Client: The target is a copper resistance CopC family protein from Rhodobacterales.

Target sequence: MKILMVGAAMLWATGVVAHSPLSGITPAHEAIIAEVPTEVLLEFKGDIRLTRVTMTHKDHPSVDMDLTGHSGFISSYAIPVQPMGTGEYVIEWRGLGTDGHALTGSFHFTVE

Starting minibinder: SRRARRRLERDFQRYVENVERNGFDEKKFEALVDGIMEVLSEDEFDKFVDYLEEFPDKLNDAEAWRELAELLFQ

Predicted starting complex, target first:
Amino acid sequence: MKILMVGAAMLWATGVVAHSPLSGITPAHEAIIAEVPTEVLLEFKGDIRLTRVTMTHKDHPSVDMDLTGHSGFISSYAIPVQPMGTGEYVIEWRGLGTDGHALTGSFHFTVE
Amino acid sequence: SRRARRRLERDFQRYVENVERNGFDEKKFEALVDGIMEVLSEDEFDKFVDYLEEFPDKLNDAEAWRELAELLFQ
Repeated sequence: MKILMVGAAMLWATGVVAHSPLSGITPAHEAIIAEVPTEVLLEFKGDIRLTRVTMTHKDHPSVDMDLTGHSGFISSYAIPVQPMGTGEYVIEWRGLGTDGHALTGSFHFTVE
Repeated sequence: SRRARRRLERDFQRYVENVERNGFDEKKFEALVDGIMEVLSEDEFDKFVDYLEEFPDKLNDAEAWRELAELLFQ
């Protein structure tokens, strides 16, 4: 019972990042959750410098998320969320890897 | 400031010279990015990132880096 629950959670996280520079995201991609999270967590397989992260809530214009508090090339970001109510939130991110390549990606979650 | 900007421009030229002699070096690249983030505007940093994204296979090409420096420091 406990092993199946842990395995399901790990498969969710692993499946979301199988072919991306991400090793984990919270909320998980396509998650349906009850409350707007206070922050999104982005965990990367290697060190990256995020250059821009945007949040789009439903049909509203995208907004830049605040990256202050994160400096240098690091692998873990905890980015504050500006709550905008229920509905779909799309997170898009862009960064530089230590190897000089630009990296991009996106995920979404829904608050009901 | 103008003084910090000209110092960064010189640091960028030294970076390019190192790429010419030794190729891409991750630690020197990280230091360059740190300097850019401290001195240049967000719009100028966006230009830097856009250039790298457009030409990802030119990291060992000193002429490509020199062109990027010219774009940023006109």

Consultant: Every structure and binding effect discussed here is computed, and none is measured.

Client: The first variant is F29Q/V49S. The binder's Phe29 rests against target Phe73 and Gly100, and its Val49 against target Arg94 and Leu96. What happens?

Consultant: It ranks far worse than the starting design, which remains the parent, the design that changes are made on. The variant has no reliable placement on the target. Swapping nonpolar side chains for polar ones probably removes important packing, though this pair cannot apportion the blame.

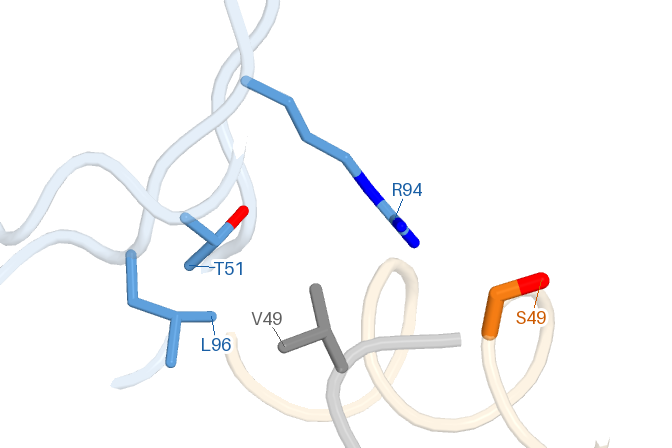
V49S, laid onto the parent's pose near target Thr51, Arg94 and Leu96, with the old side chain gray, the new one orange and target residues blue. The close-ups each come from a single predicted structure, whose polar contacts are dashed; the discussion ignores those that don't recur across predictions.

Client: What about E26Y/F29Y? Glu26, in the binder's second helix with Phe29, touches target Thr98 and Asp99.

Consultant: This also ranks far worse. Tyr26 meets target Phe73 and Thr98, and Tyr29 keeps the phenylalanine's partners, but binder Glu30 loses target Thr98 and binder Phe48 loses target Leu96. The extra bulk may shift the fit, with either tyrosine a possible cause.

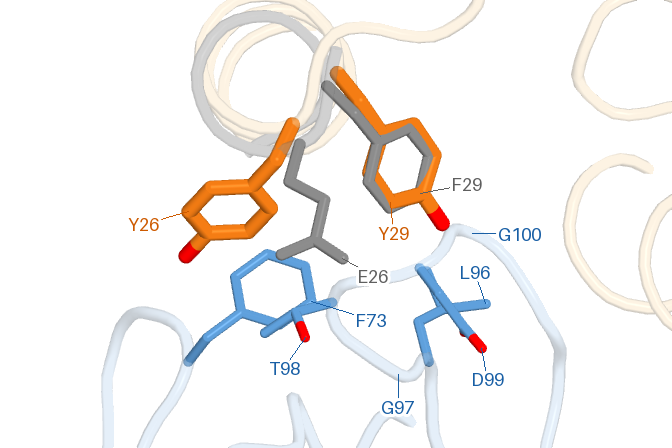
F29Y and E26Y beside target Phe73 and the stretch from Leu96 to Gly100.

Client: E26D/L59V shortens Glu26 and also Leu59, a binder loop residue lying against target Gly100 and His101. How does it do?

Consultant: It ranks about level with the parent and is not carried forward. Asp26 retains only target Thr98, and Val59 only target Gly100. These positions seem to tolerate a shorter side chain of similar chemistry.

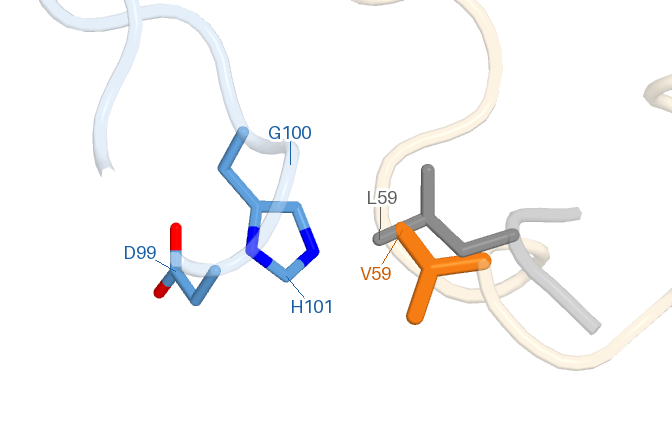
L59V near target Asp99, Gly100 and His101.

Client: And F29L alone, replacing the ring that meets target Phe73 and Gly100?

Consultant: The variant ranks far worse. Leu29 only grazes target Gly97, Thr98 and Gly100 and no longer reaches Phe73. Binder Phe45 also loses target Leu96, and new contacts from binder Asp46 and Val49 do not compensate. Hydrophobicity alone appears insufficient here, probably because leucine lacks the reach and flat face of the ring.

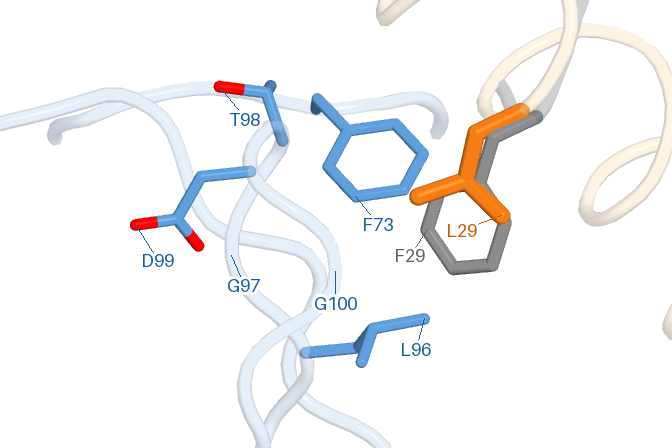
F29L with target Phe73 and Leu96 through Gly100.

Client: E26D/D50H pairs the shorter acid near target Thr98 with a change in the third helix, where binder Asp50 forms a salt bridge with target Arg94. Where does it rank?

Consultant: Far worse than the parent. Asp26 still touches target Thr98, but His50 has no stable partner. The salt bridge from binder Asp46 to target Arg52 disappears, and binder Phe45 and Phe48 leave target Leu96. Since E26D is tolerated alongside L59V, losing Asp50 is the likelier cause.

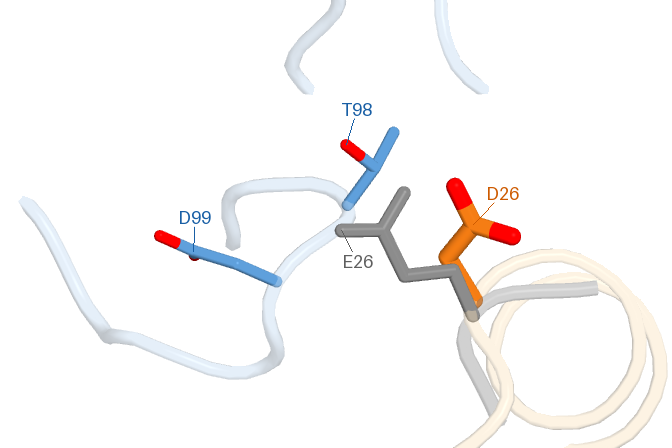
E26D next to target Thr98 and Asp99.

Client: How about E30R/D50A? Binder Glu30 lies against target Phe73 and Thr98, while Asp50 pairs with target Arg94.

Consultant: That one ranks worse. Arg30 keeps the same neighbors, whereas Ala50 makes no lasting contact. Binder Asp46 loses its bridge to target Arg52, and binder Val49 loses target Arg94. Removing acids and adding a base plausibly suits this arginine-rich surface poorly, although the changes are not separated.

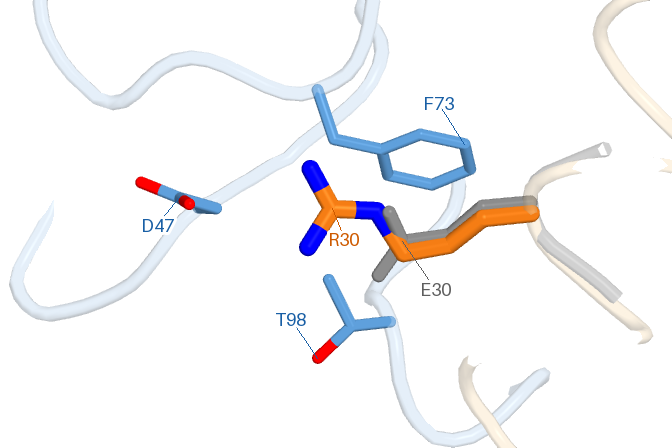
E30R with target Asp47, Phe73 and Thr98.

Client: F24K changes a binder loop residue that sits against target Asp99 and Gly100. What is the effect?

Consultant: The ranking is essentially unchanged, so the parent keeps Phe24. Lys24 gives up target Gly100 but lies along Asp99 and forms a salt bridge with it, while binder Glu26 gains a hydrogen bond to target Thr98. These polar interactions may offset the lost ring packing.

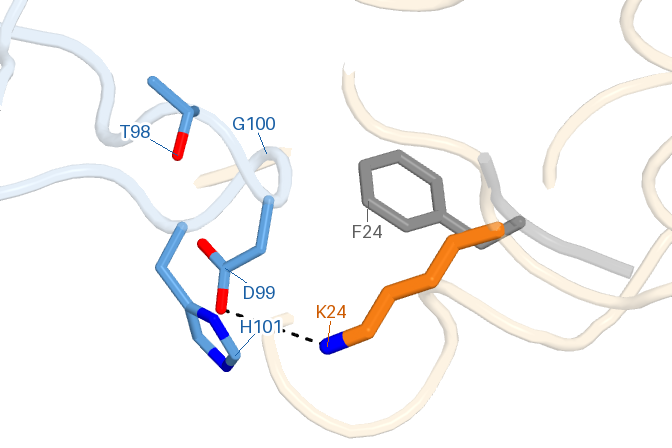
F24K beside target Thr98, Asp99, Gly100 and His101.

Client: What of D50E/L59I? It lengthens the acid paired with target Arg94 and reshapes the side chain touching target Gly100 and His101.

Consultant: It ranks worse. Glu50 holds no consistent contact, and Ile59 merely brushes target Asp99 and Gly100. Binder Glu26 loses target Asp99, and binder Asp46 again loses target Arg52. Each change keeps the chemistry but alters the shape, so either could be disturbing the fit.

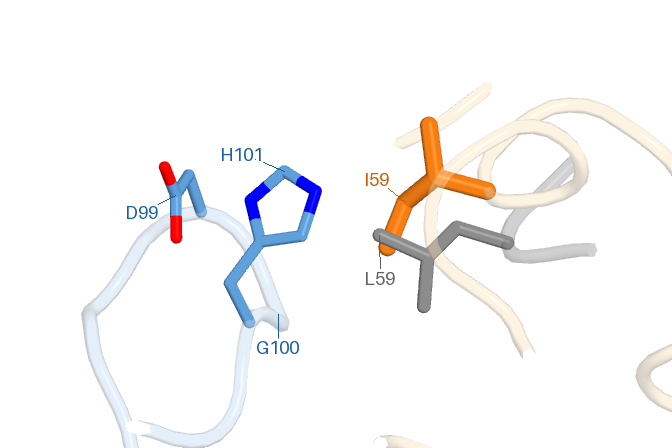
L59I alongside target Asp99, Gly100 and His101.

Client: Then what does D50E do alone, at that salt bridge to target Arg94?

Consultant: By itself it also ranks worse. Glu50 fails to maintain the bridge, binder Asp46 parts from target Arg52, and binder Phe48 from target Leu96. Negative charge is evidently not enough. Aspartate's shorter reach probably places the charge where the neighboring contacts can form too.

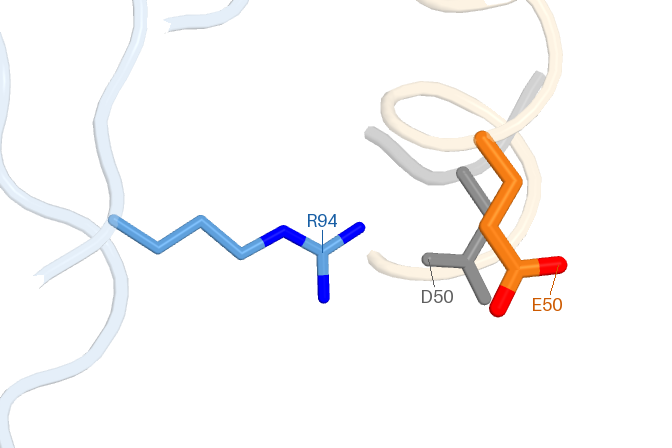
D50E and target Arg94.

Client: E42Q alters the binder's third helix, where Glu42 sits close to another acid, target Asp64. How does it fare?

Consultant: It ranks far better and becomes the parent. Gln42 makes a hydrogen bond to the backbone of target Thr51. An amide of similar size removes the charge repulsion and can also donate a hydrogen bond. That bond may well matter, since several earlier variants separate the acids without ranking better.

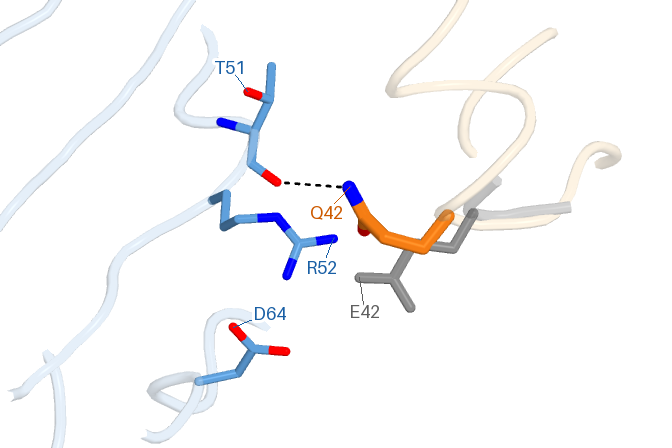
E42Q among target Thr51, Arg52 and Asp64.

Client: With Gln42 in place, what does A69S do? Ala69, in the binder's fourth helix, has no regular contact with the target.

Consultant: The variant ranks about the same and is not kept. Ser69 does not engage the target either, so this small change probably leaves the interface undisturbed.

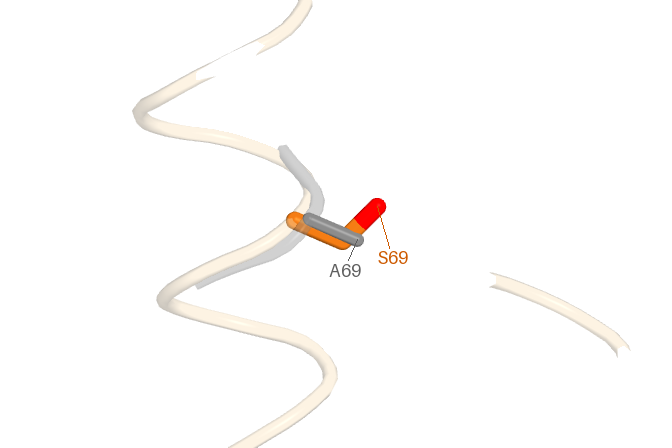
A69S, with no target residue close enough to be drawn.

Client: And E30Y, at the binder glutamate lying against target Phe73 and Thr98?

Consultant: It ranks far worse. Tyr30 touches the same residues, and binder Pro56 gains packing against target His101. However, binder Val33 loses target Phe73, binder Phe48 loses target Leu96, and the hydrogen bond from Gln42 disappears. A bulky ring here may push the binder out of its close fit elsewhere.

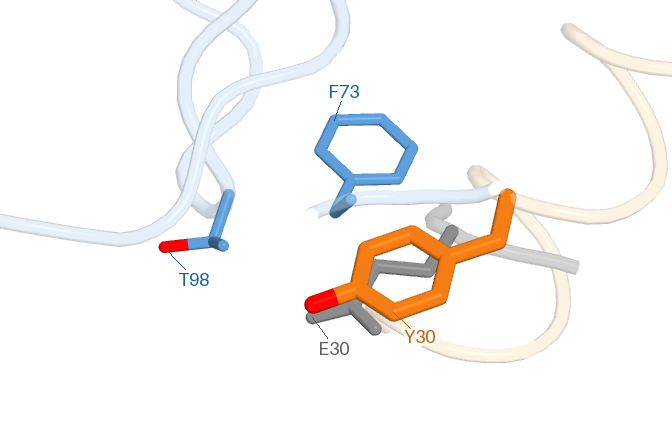
E30Y next to target Phe73 and Thr98.

Client: E26R/D50T replaces binder Glu26, which in this parent touches target Thr98, and Asp50, the partner of target Arg94. What follows?

Consultant: A far worse ranking. Arg26 still touches target Thr98, and Thr50 forms a hydrogen bond with target Arg94. A neutral hydroxyl is probably a poor substitute for the salt bridge, in keeping with the other replacements of Asp50, though the added positive charge at 26 may contribute.

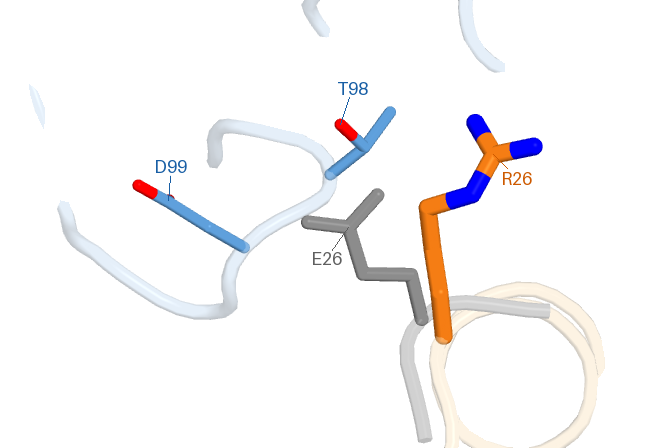
E26R near target Thr98 and Asp99.

Client: How does F29Q do by itself, at the ring contacting target Phe73 and Gly100?

Consultant: It ranks far worse, and the predictions settle on no dependable binding arrangement. This change is therefore damaging even with binder Val49 intact. Together with the leucine and tyrosine variants, it suggests a site that wants a nonpolar ring of phenylalanine's size.

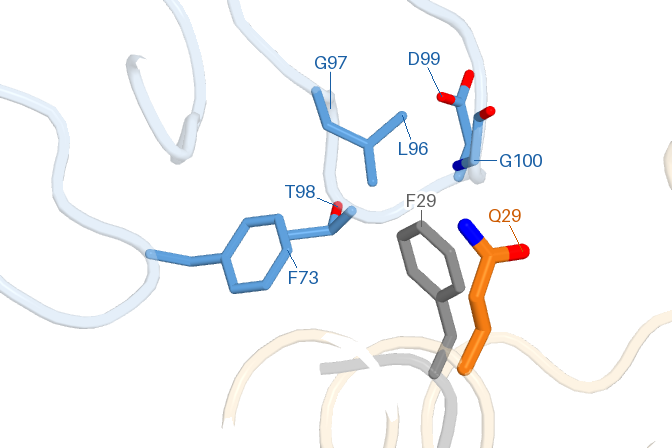
F29Q with target Phe73 and the segment from Leu96 to Gly100.

Client: F24H puts a smaller, polar ring where binder Phe24 meets target Asp99 and Gly100. How does that compare?

Consultant: Against the parent, it ranks far worse. His24 touches target Asp99 and hydrogen-bonds to the backbone of target Thr98 and Asp99, but the Gly100 packing goes, and binder Val49 loses its contact with target Thr51. The new bonds may not repay the cost of taking polar groups out of water.

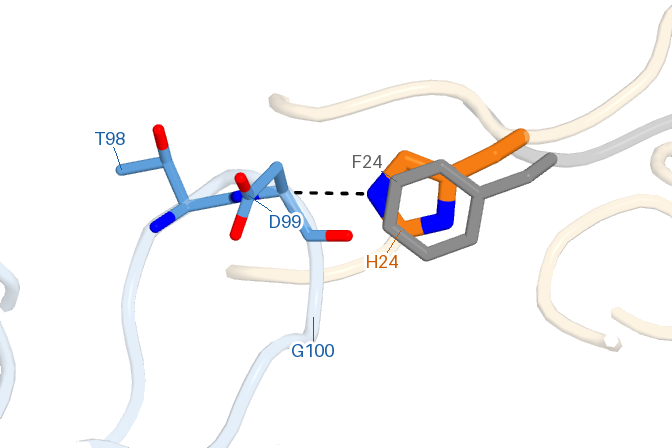
F24H beside target Thr98, Asp99 and Gly100.

Client: And F24Y, which adds a hydroxyl to that same ring by target Asp99 and Gly100?

Consultant: This too ranks far worse. Tyr24 rests on target Asp99 and hydrogen-bonds to the backbone of target Thr98 and Gly100, while binder Phe48 and Leu52 lose target Leu96. Satisfying a rigid polar ring may displace the binder. Lysine, tolerated in the earlier parent, is flexible and offers a complementary charge.

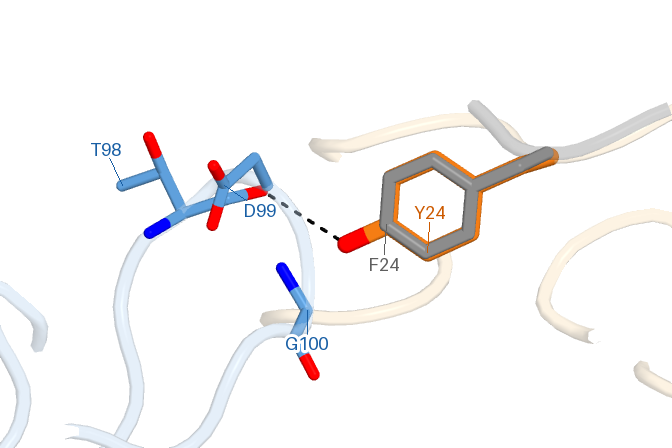
F24Y alongside target Thr98, Asp99 and Gly100.

Client: What about E44L? Glu44 is in the binder's third helix and has no persistent target partner.

Consultant: There is no real difference in rank, and the parent stays. Leu44 finds no partner either. Added hydrophobicity presumably offers little at a position that does not meet the target.

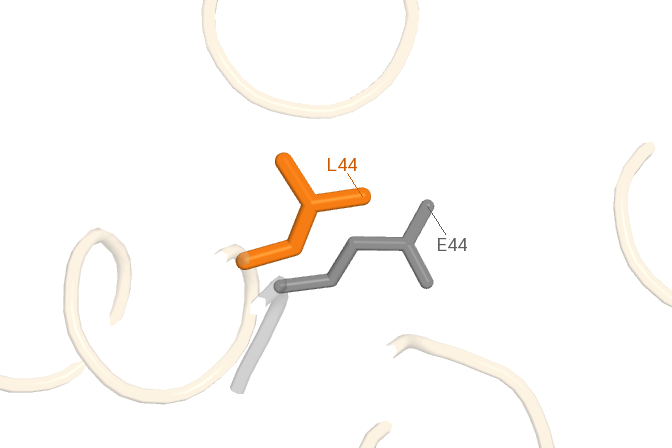
E44L, with no target residue near enough to show.

Client: F45I/E70R changes binder Phe45, which lies on target Thr51 and Leu96, and Glu70, a fourth-helix residue without a stable target contact. What is the result?

Consultant: The pair ranks better, and both changes enter the parent. Ile45 keeps target Thr51 but not Leu96, and Arg70 stays out of contact. Binder Val33 now reaches target Arg49, and binder Met37 reaches target Thr51. The smaller side chain at 45 may let the second helix settle closer, but neither change appears alone, so an indirect effect of Arg70 remains possible.

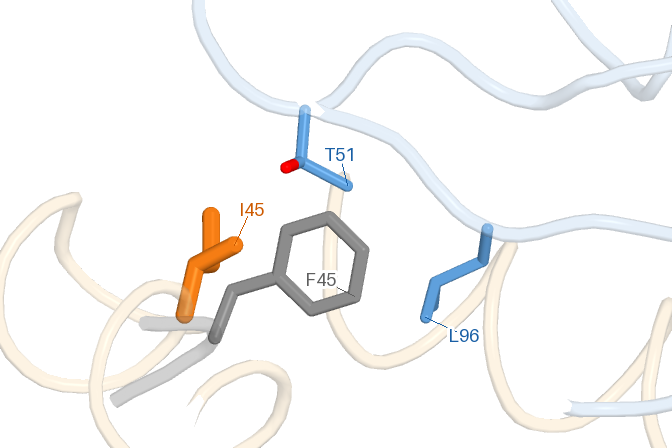
F45I with target Thr51 and Leu96.

Client: How about V33R? In this parent, binder Val33 nestles against target Arg49, Phe73 and Leu96.

Consultant: It ranks far worse, with no trustworthy pose from which to read contacts. A long, positive side chain probably cannot fit this largely nonpolar spot, and it would sit next to the like charge of target Arg49.

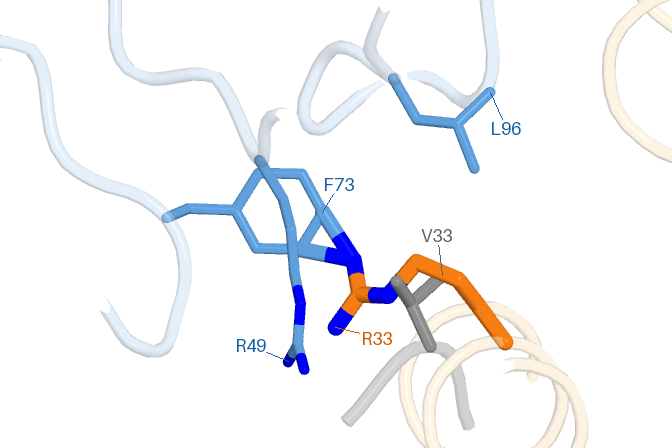
V33R with target Arg49, Phe73 and Leu96.

Client: Which design ranks best overall?

Consultant: The one carrying E42Q/F45I/E70R. It ranks far better than the start, and its interface is predicted with confidence.

Its sequence: SRRARRRLERDFQRYVENVERNGFDEKKFEALVDGIMEVLSQDEIDKFVDYLEEFPDKLNDAEAWRELARLLFQ

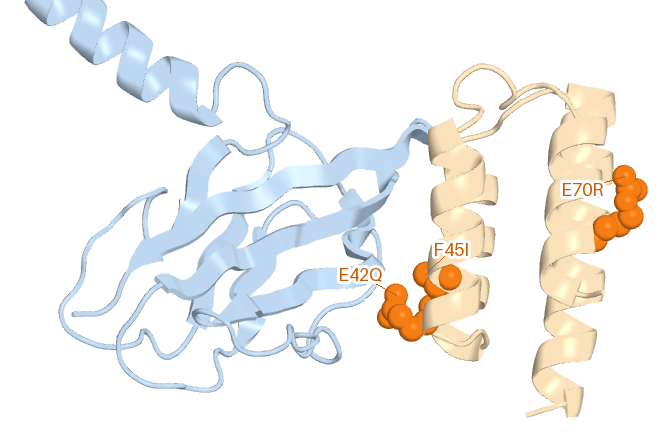
The whole final complex, with the target pale blue, the binder pale orange and the side chains that differ from the start as orange spheres.

Client: So what does this target want from a binder?

Consultant: The predictions favor a closely fitted nonpolar center over target Phe73, Leu96 and Gly100. On the binder, that means phenylalanine at 29 and a compact residue such as valine at 33, with Phe48, Val49 and Leu52 covering target Leu96. Isoleucine at 45 is favored against target Thr51, at least in company with binder Arg70.

Around that center, they favor acids facing the target's arginines: binder Asp34 with target Arg49, binder Asp46 with target Arg52, and binder Asp50 and Glu53 with target Arg94. Length matters at 50, where even glutamate ranks worse. At 42, near target Asp64, the preference is for neutral glutamine, which can bond to the backbone of target Thr51.

They disfavor replacing binder Phe29 or Asp50, and placing arginine at 33, tyrosine at 30 or a polar ring at 24, where phenylalanine serves well. The single changes at 44 and 69, away from the target, make little difference. A new hydrogen bond is no guarantee of stronger predicted binding, so judge each change also by the packing and salt bridges it preserves elsewhere.